# Mutating a nanobody against ribosomal protein uL6

The starting design was a 124-residue nanobody (VHH) modelled against large ribosomal subunit protein uL6 from Rhodopirellula baltica.

Target sequence: MSRIGNKPVAIPSGVTVSIADRNIDVEGPKGKLSFKHRPEVKVAVDSDTNQVIVSRDGDDRPSREFHGLTRAIVANMLVGVKDGYEKKLEIVGVGYLASISGDTLQLRVGYANELHRKIPTDLTVTCPDQTHVVIQGCDKQSVGQFAAEIRSLRKPEPYKGKGIRYQGEQVKIKPGKSATK

Starting design: QLQLVESGGGLVQAGGSLRLSCTASGRGAAYGWFRQGPGKEREFVASILGFSGSTYYADSVKGRFTISRDNAKNTLYLQMNSLKSEDTAVYYCAKYASSRAVAIITDPNSEWVWGKGTRVTVSS

Backbone model:
């Protein structure tokens, strides 16, 4: 039974990894990320193979779970600083609009007042036009969380699909009087 | 305030090519080229997002112009091919003021930081 994970994570070109005092710092073309790992795991860089190795001494359930989680986080961090993460939102509905003022995303999505959400400091948000919002960053969780938060402001309604959706999201539409097919 | 410096403008025959460049230090959420023809308002030409490198083009230049950026050199480029007389204008390099948020990329009234401009003249 291996207590040391033997499935290493390759370090992409242009990405650097440094580890000190359980802090994993990665830097790449898209930015920097930092993560402090659990004491149940060990994380090391193999400079000969240019890989990150995540290992554990114990074989109990918490140690196995932290080992898997830590490996996944490291893999996501490497992708994040190399390529970045992105979520695209689409705003559907007549008169529904997105815009940005300063560091605030502004949404007109059928409420009486414009909705405002401050853009997190680790994210970049772009409106290519008034019906699309592009959310980008190195941290997979931060990108996904903000995208989900914005979508939740006006989820797609089931009759015409009006609202905020992920680009390419399949929105289930209830049959109307004239839309049985 | 960082300065944007354009170069590469000049006189060229219709059907010819020019490459504009612009040194734009510092990280920006987006970069772009705009132009102002004689007696016209400044108009969008092309833009590139700082994070993803996604590009956007005005319909009048699509297929003829290519925007690109060399992040190591902090240099923005506009490759202009198949030039027409209506492309005659002062071309402005632009960097979006915010490093994290970009309003409508095609709107010259958005919070752009502008360069001095470089003149492109296309002779018939």
């Amino acid at each position: 039974m291996s207590r040391i994970g033997n499935k290493p994570v390759a370090i992409p070109s242009g990405v650097t990894v440094s580890i000190a005092d359980r802090n994993i710092d990665v830097e790449g073309p898209k930015g920097k990320l930092s993560f402090k790992h659990r004491p149940e795991v060990k994380v090391a860089v193999d400079s000969d193979t240019n890989q990150v190795i995540v290992s554990r001494d114990g074989d109990d359930r918490p140690s196995r779970e932290f080992h898997g989680l830590t490996r996944a986080i490291v893999a996501n961090m490497l992708v994040g600083v190399k390529d970045g993460y992105e979520k695209k939102l689409e705003i559907v509905g007549v008169g529904y609009l997105a815009s940005i003022s300063g560091d605030t995303l502004q949404l007109r999505v059928g409420y009486a007042n414009e909705l405002h959400r401050k853009i997190p400091t680790d994210l970049t948000v772009t409106c290519p036009d008034q019906t699309h919002v592009v959310i980008q960053g190195c941290d997979k969780q931060s990108v996904g969380q903000f995208a989900a938060e914005i979508r939740s402001l006006r989820k797609p309604e089931p009759y015409k699909g009006k609202g905020i959706r992920y680009q390419g999201e399949q929105v289930k539409i209830k049959p109307g009087k004239s839309a049985t097919k | 305030q960082l300065q944007l410096v354009e170069s590469g403008g000049g006189l060229v025959q219709a059907g010819g090519s020019l490459r504009l460049s612009c040194t734009a230090s510092g990280r920006g959420a987006a970069y772009g080229w705009f132009r102002q023809g004689p007696g016209k308002e400044r108009e969008f030409v092309a833009s590139i997002l700082g994070f993803s490198g996604s590009t956007y083009y005005a319909d009048s230049v699509k297929g003829r112009f290519t925007i690109s950026r060399d992040n190591a050199k902090n240099t923005l480029y506009l490759q202009m091919n198949s030039l027409k007389s209506e492309d005659t204008a002062v071309y402005y390099c632009a960097k979006y003021a915010s490093s994290r948020a970009v309003a409508i990329i095609t709107d010259p009234n958005s919070e752009w930081v502008w360069g001095k401009g470089t003149r492109v003249t296309v002779s018939s």

Residues are numbered sequentially along each chain, not by an antibody scheme. All structures and binding effects described here came from computation rather than experiment.

The binder's CDR3 loop lay along a target strand, with Arg100 and Val102 making backbone hydrogen bonds to target Val125, and Val102 also to target Cys127. Binder Leu49 and Tyr56 rested on target Thr126 and Pro128, respectively. In CDR2, Phe51 nestled among target Lys30, Gly84, Gln136, Gly137 and Cys138, while Ser52 hydrogen-bonded to target Gln136.

Each new design was built from, and compared with, the best so far, called the incumbent.

## Arg100→Val

For binding to the target, Arg100→Val was predicted to be harmful. The arginine had formed a salt bridge with target Asp103 and hydrogen bonds to the backbone of target Ile119 and Pro120. Valine's short, uncharged side chain can do neither, which probably explains why no reliable binding pose emerged.

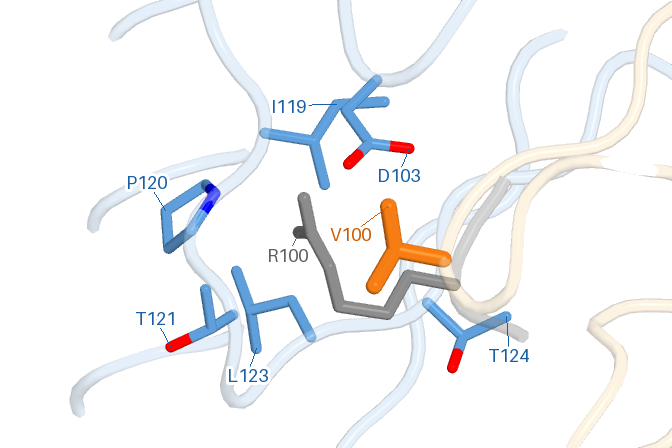
Arg100→Val near target Asp103, Ile119 and Pro120, with the old side chain gray, the new one orange and target residues blue. Throughout, dashed lines are the polar contacts of just the one model drawn; only those that persist from model to model count as bonds in the text.

## Ser98→Lys + Val102→Ser

Ser98→Lys + Val102→Ser appeared highly detrimental to predicted binding. Binder Ser98 had no stable contact, whereas Val102 had leaned on target Thr126. The design could not be placed with confidence. Either the added charge or the lost nonpolar contact might have been responsible.

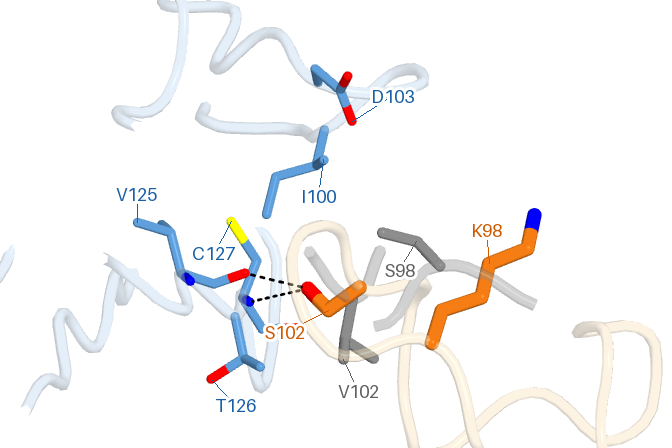
Ser98→Lys + Val102→Ser, with target Asp103, Val125 and Thr126.

## Ser52→Tyr

Engineered into the incumbent, Ser52→Tyr loosened modelled binding. Serine had hydrogen-bonded to target Gln136, and with tyrosine the pose became uncertain. The large ring may not fit where a small polar group did.

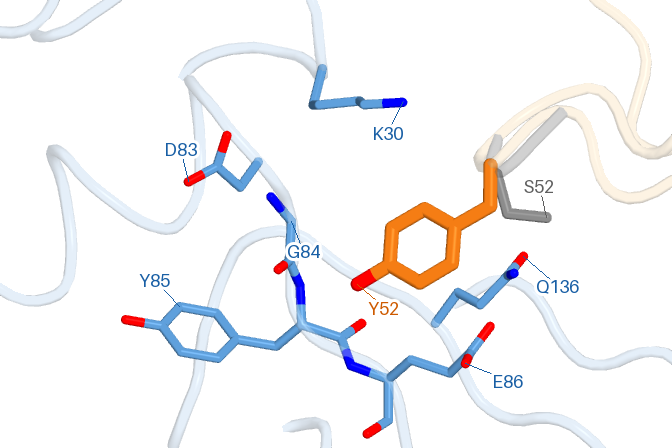
Ser52→Tyr beside target Lys30, Glu86 and Gln136.

## Tyr56→His

Under Tyr56→His, predicted affinity moved downward. Tyrosine had lain against target Pro128, a common pairing of an aromatic ring with proline. Histidine, which gave no dependable pose, is smaller and more polar and probably covers proline less well.

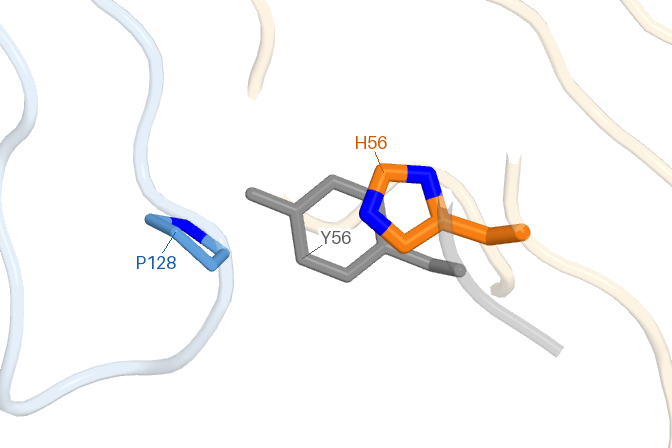
Tyr56→His next to target Pro128.

## Glu111→Asp

For computed binding, Glu111→Asp was essentially inconsequential. Neither acid made a lasting target contact, and the charge was unchanged. The starting design remained the incumbent.

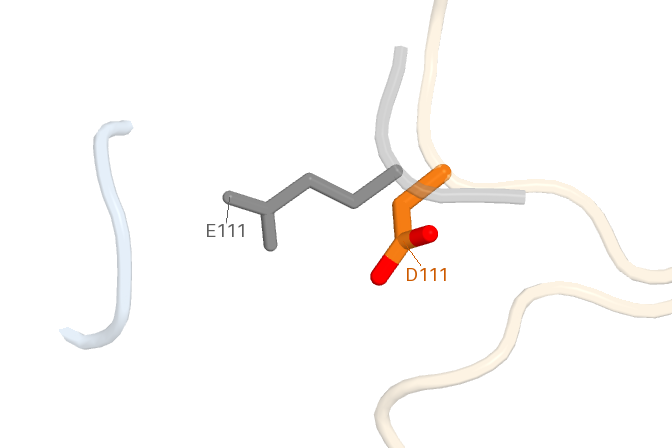
Glu111→Asp, with no target residue near enough to draw.

## Val102→Ala

Val102→Ala appeared beneficial to predicted binding and was carried forward. Alanine kept the backbone bonds to target Val125 and Cys127 and the contact with target Thr126. Binder Ala103 now reached target Ile100, and Ile104 gained a backbone bond to target Cys127, although Arg100 lost its packing against target Asp103. A smaller side chain may have let the loop settle closer to the strand.

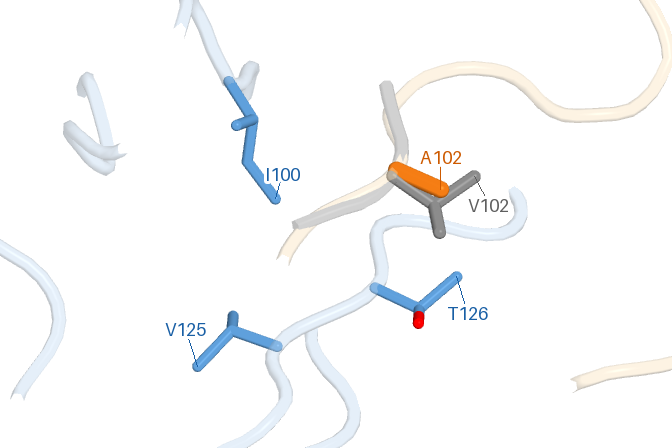
Val102→Ala with target Ile100, Val125 and Thr126.

## Ala102→Asn

Introducing Ala102→Asn greatly loosened predicted binding. Alanine's pairing with the target strand gave way to an uncertain pose. Asparagine is larger, polar and a poor strand former, any of which could have disturbed that pairing.

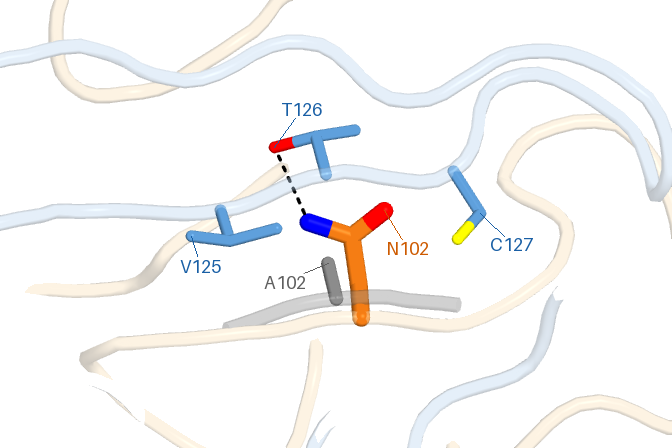
Ala102→Asn beside target Val125, Thr126 and Cys127.

## Ala103→Ser

Under Ala103→Ser, computed affinity hardly moved. Serine retained the contact with target Ile100, added a hydrogen bond to its backbone and touched target Ser99. The new bond may only have repaid the cost of taking a hydroxyl out of water. The incumbent kept alanine.

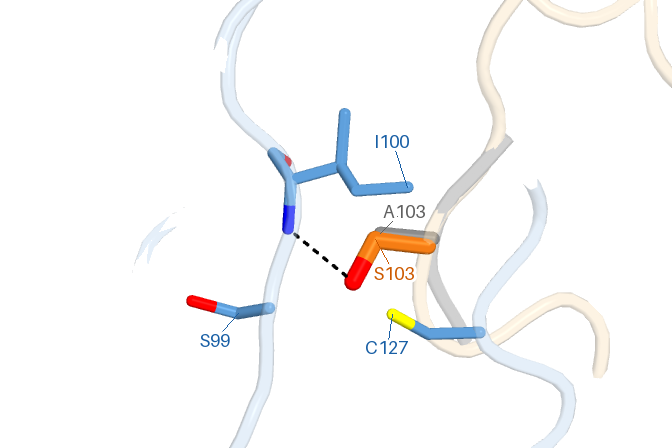
Ala103→Ser with target Ser99, Ile100 and Cys127.

## Arg100→Leu

For predicted binding, Arg100→Leu was very harmful. Arginine had tied together target Asp103 and the backbone of target Ile119 and Pro120, while leucine yielded no trustworthy pose. As with valine, hydrophobic bulk seemed no substitute for charge and hydrogen-bond donors.

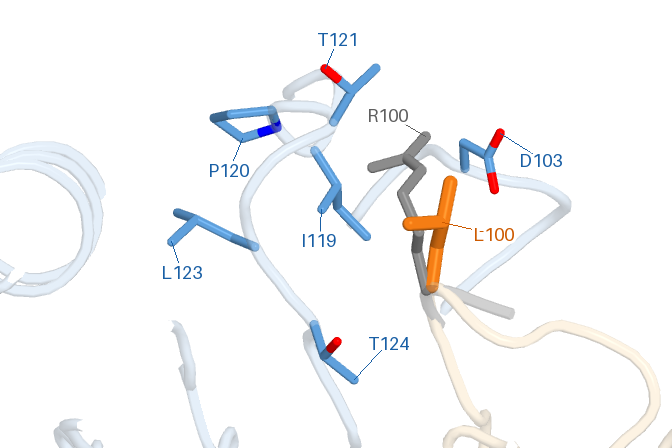
Arg100→Leu near target Asp103, Ile119 and Pro120.

## Ser52→Thr

Ser52→Thr appeared inconsequential for modelled binding and was not kept. Threonine preserved the hydrogen bond to target Gln136, added one to target Glu86 and packed against both. Binder Ser54 also bonded to that glutamate. A richer set of contacts thus did not guarantee a better design.

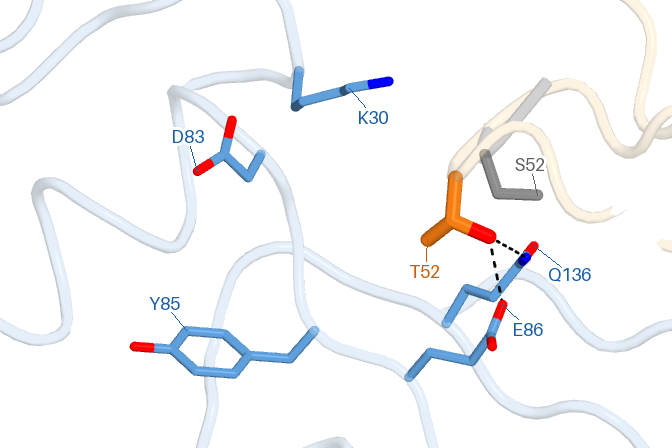
Ser52→Thr beside target Glu86 and Gln136.

## Ala102→Phe

Built into the incumbent, Ala102→Phe sharply weakened predicted binding. Alanine had sat against target Thr126, but the mutant found no clear placement. An aromatic ring here probably holds the two backbones too far apart to pair.

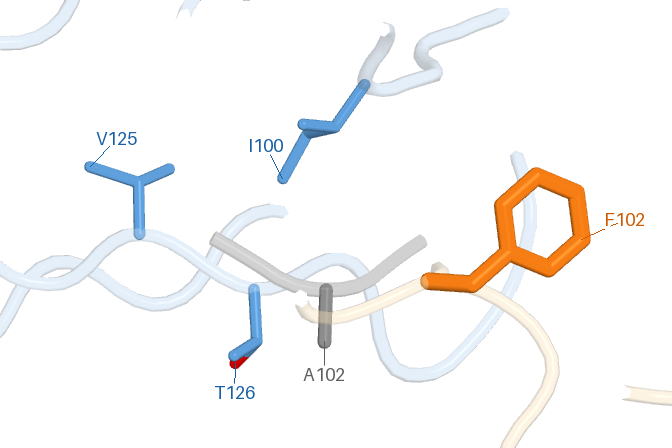
Ala102→Phe with target Ile100, Val125 and Thr126.

## Leu49→Phe + Ala101→Val

Under Leu49→Phe + Ala101→Val, expected affinity fell steeply. Binder Leu49 had rested on target Thr126, and Ala101 had only grazed target Ile100, Gly102, Ile119 and Val125. Both mutations added bulk, so crowding at either site could explain the lack of a reliable pose.

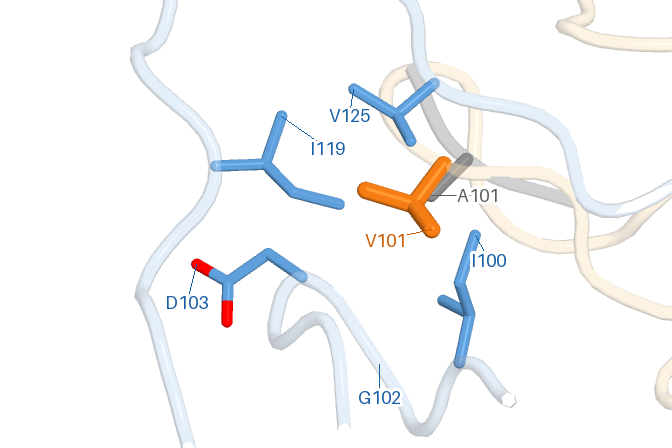
Ala101→Val, overlaid on the earlier design's pose, near target Ile100, Gly102, Ile119 and Val125.

## Leu49→Met + Ala102→Val

For binding to the target, Leu49→Met + Ala102→Val was computed to be very harmful. Both replaced residues had touched target Thr126, and the new pose was doubtful. Valine had been workable, though inferior to alanine, in the starting design, which suggests that the flexible methionine added to the loss.

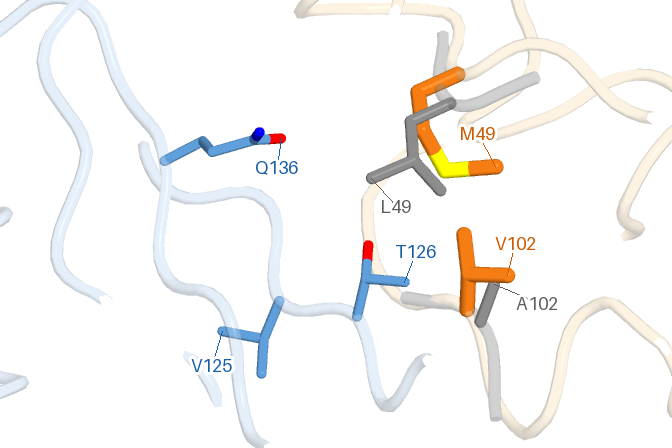
Leu49→Met + Ala102→Val with target Val125, Thr126 and Gln136.

## Ala102→Leu

Ala102→Leu appeared strongly detrimental to predicted binding. Where alanine had paired with target Val125 and Cys127, leucine gave no convincing arrangement. Since both are nonpolar, size was the likely problem.

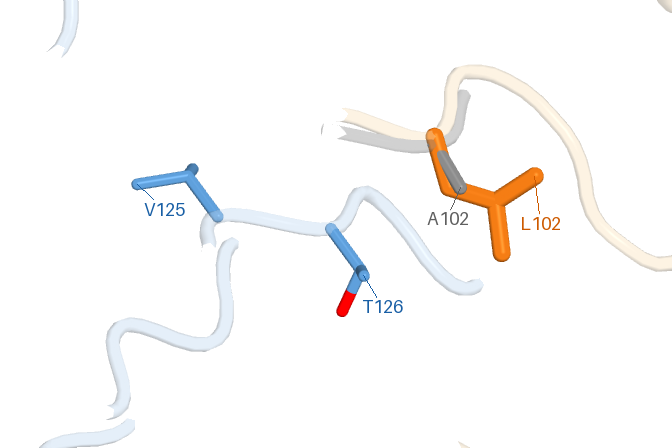
Ala102→Leu beside target Val125 and Thr126.

## Leu49→Gly + Tyr56→Phe

Together, Leu49→Gly + Tyr56→Phe greatly loosened modelled binding. The original side chains had covered target Thr126 and Pro128, and the mutant could not be positioned reliably. Glycine removes a whole side chain and phenylalanine only a hydroxyl, but neither mutation was tested alone.

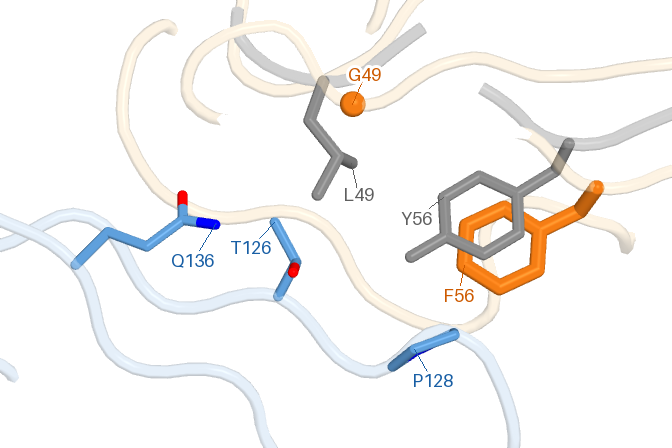
Leu49→Gly + Tyr56→Phe with target Thr126, Pro128 and Gln136.

## Tyr96→Ala

Under Tyr96→Ala, predicted affinity moved sharply upward, and this design became the incumbent. Neither residue held a steady contact with the target, and binder Ile104 actually lost its backbone bond to target Cys127. The contacts do not explain the gain. Removing a large ring at the base of CDR3 may have helped the loop adopt its bound shape.

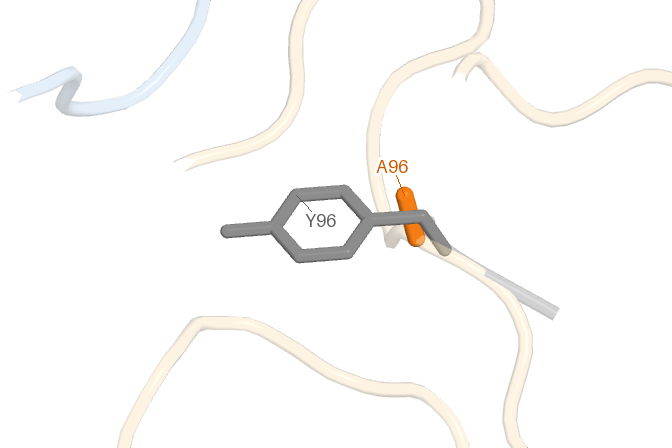
Tyr96→Ala, with no target residue close enough to show.

## Ser52→Asn + Ser99→Gly

For predicted binding, Ser52→Asn + Ser99→Gly was beneficial, and both mutations were kept. Asparagine hydrogen-bonded to target Glu86 and Gln136, where serine had reached only the latter. Binder Ser99 had brushed target Thr124, whereas glycine made no stable contact, and binder Phe51 lost touch with target Cys138.

The extra bond or glycine's backbone freedom could have helped, but neither was isolated. Threonine had reached the same two partners without a gain.

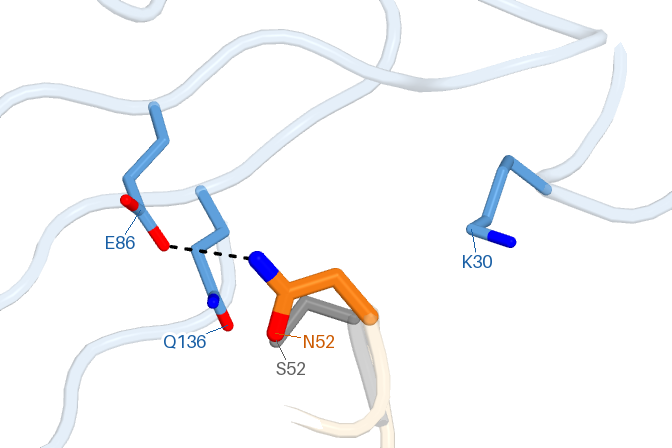
Ser52→Asn with target Lys30, Glu86 and Gln136.

## Phe51→Thr

Phe51→Thr appeared severely detrimental to computed binding. The ring had spread across target Lys30, Gly84, Gln136 and Gly137, and without it no dependable pose emerged. Glycines leave backbone exposed for a flat ring to lie on, and threonine was probably too small to cover this patch.

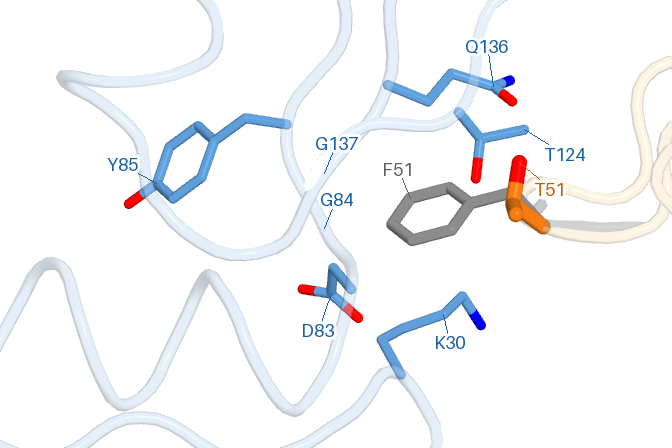
Phe51→Thr, overlaid on the earlier design's pose, among target Lys30, Gly84, Gln136 and Gly137.

## The final design and what the target favors

The best design overall carried Ser52→Asn + Tyr96→Ala + Ser99→Gly + Val102→Ala. It was predicted to bind far better than the start, with a confidently modelled interface.

Final sequence: QLQLVESGGGLVQAGGSLRLSCTASGRGAAYGWFRQGPGKEREFVASILGFNGSTYYADSVKGRFTISRDNAKNTLYLQMNSLKSEDTAVYYCAKAASGRAAAIITDPNSEWVWGKGTRVTVSS

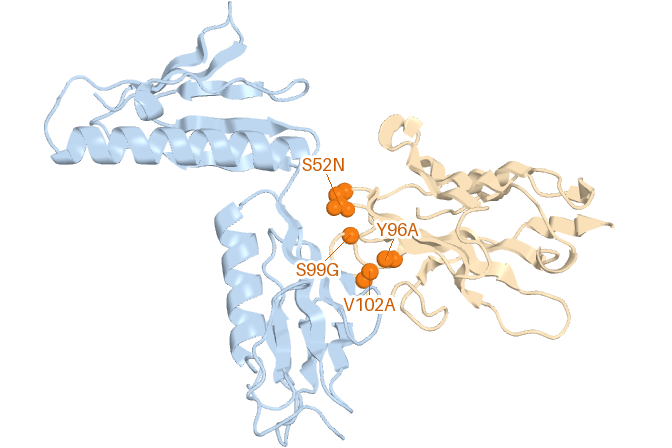
The whole final complex, with the target pale blue, the binder pale orange and side chains that differ from the start as orange spheres.

The predictions favor a binder whose CDR3 backbone pairs with target Val125 and Cys127, with a small nonpolar residue at binder position 102. Alanine did best there and valine less well, while asparagine, leucine and phenylalanine fared far worse.

Around that pairing, they favor binder Arg100 for target Asp103 and the nearby backbone, aromatic Phe51 on the glycine-lined patch, Tyr56 on target Pro128, and probably Leu49 on target Thr126. Binder position 52 suits a compact polar side chain that reaches target Gln136, with the best result coming from asparagine alongside Gly99. Away from the direct contacts, alanine is strongly preferred to tyrosine at binder position 96.

The predictions argue against bulky residues at binder positions 52 and 102, aliphatic replacements for Arg100, and removing the Phe51 ring. Extra hydrogen bonds alone were not enough to improve modelled binding.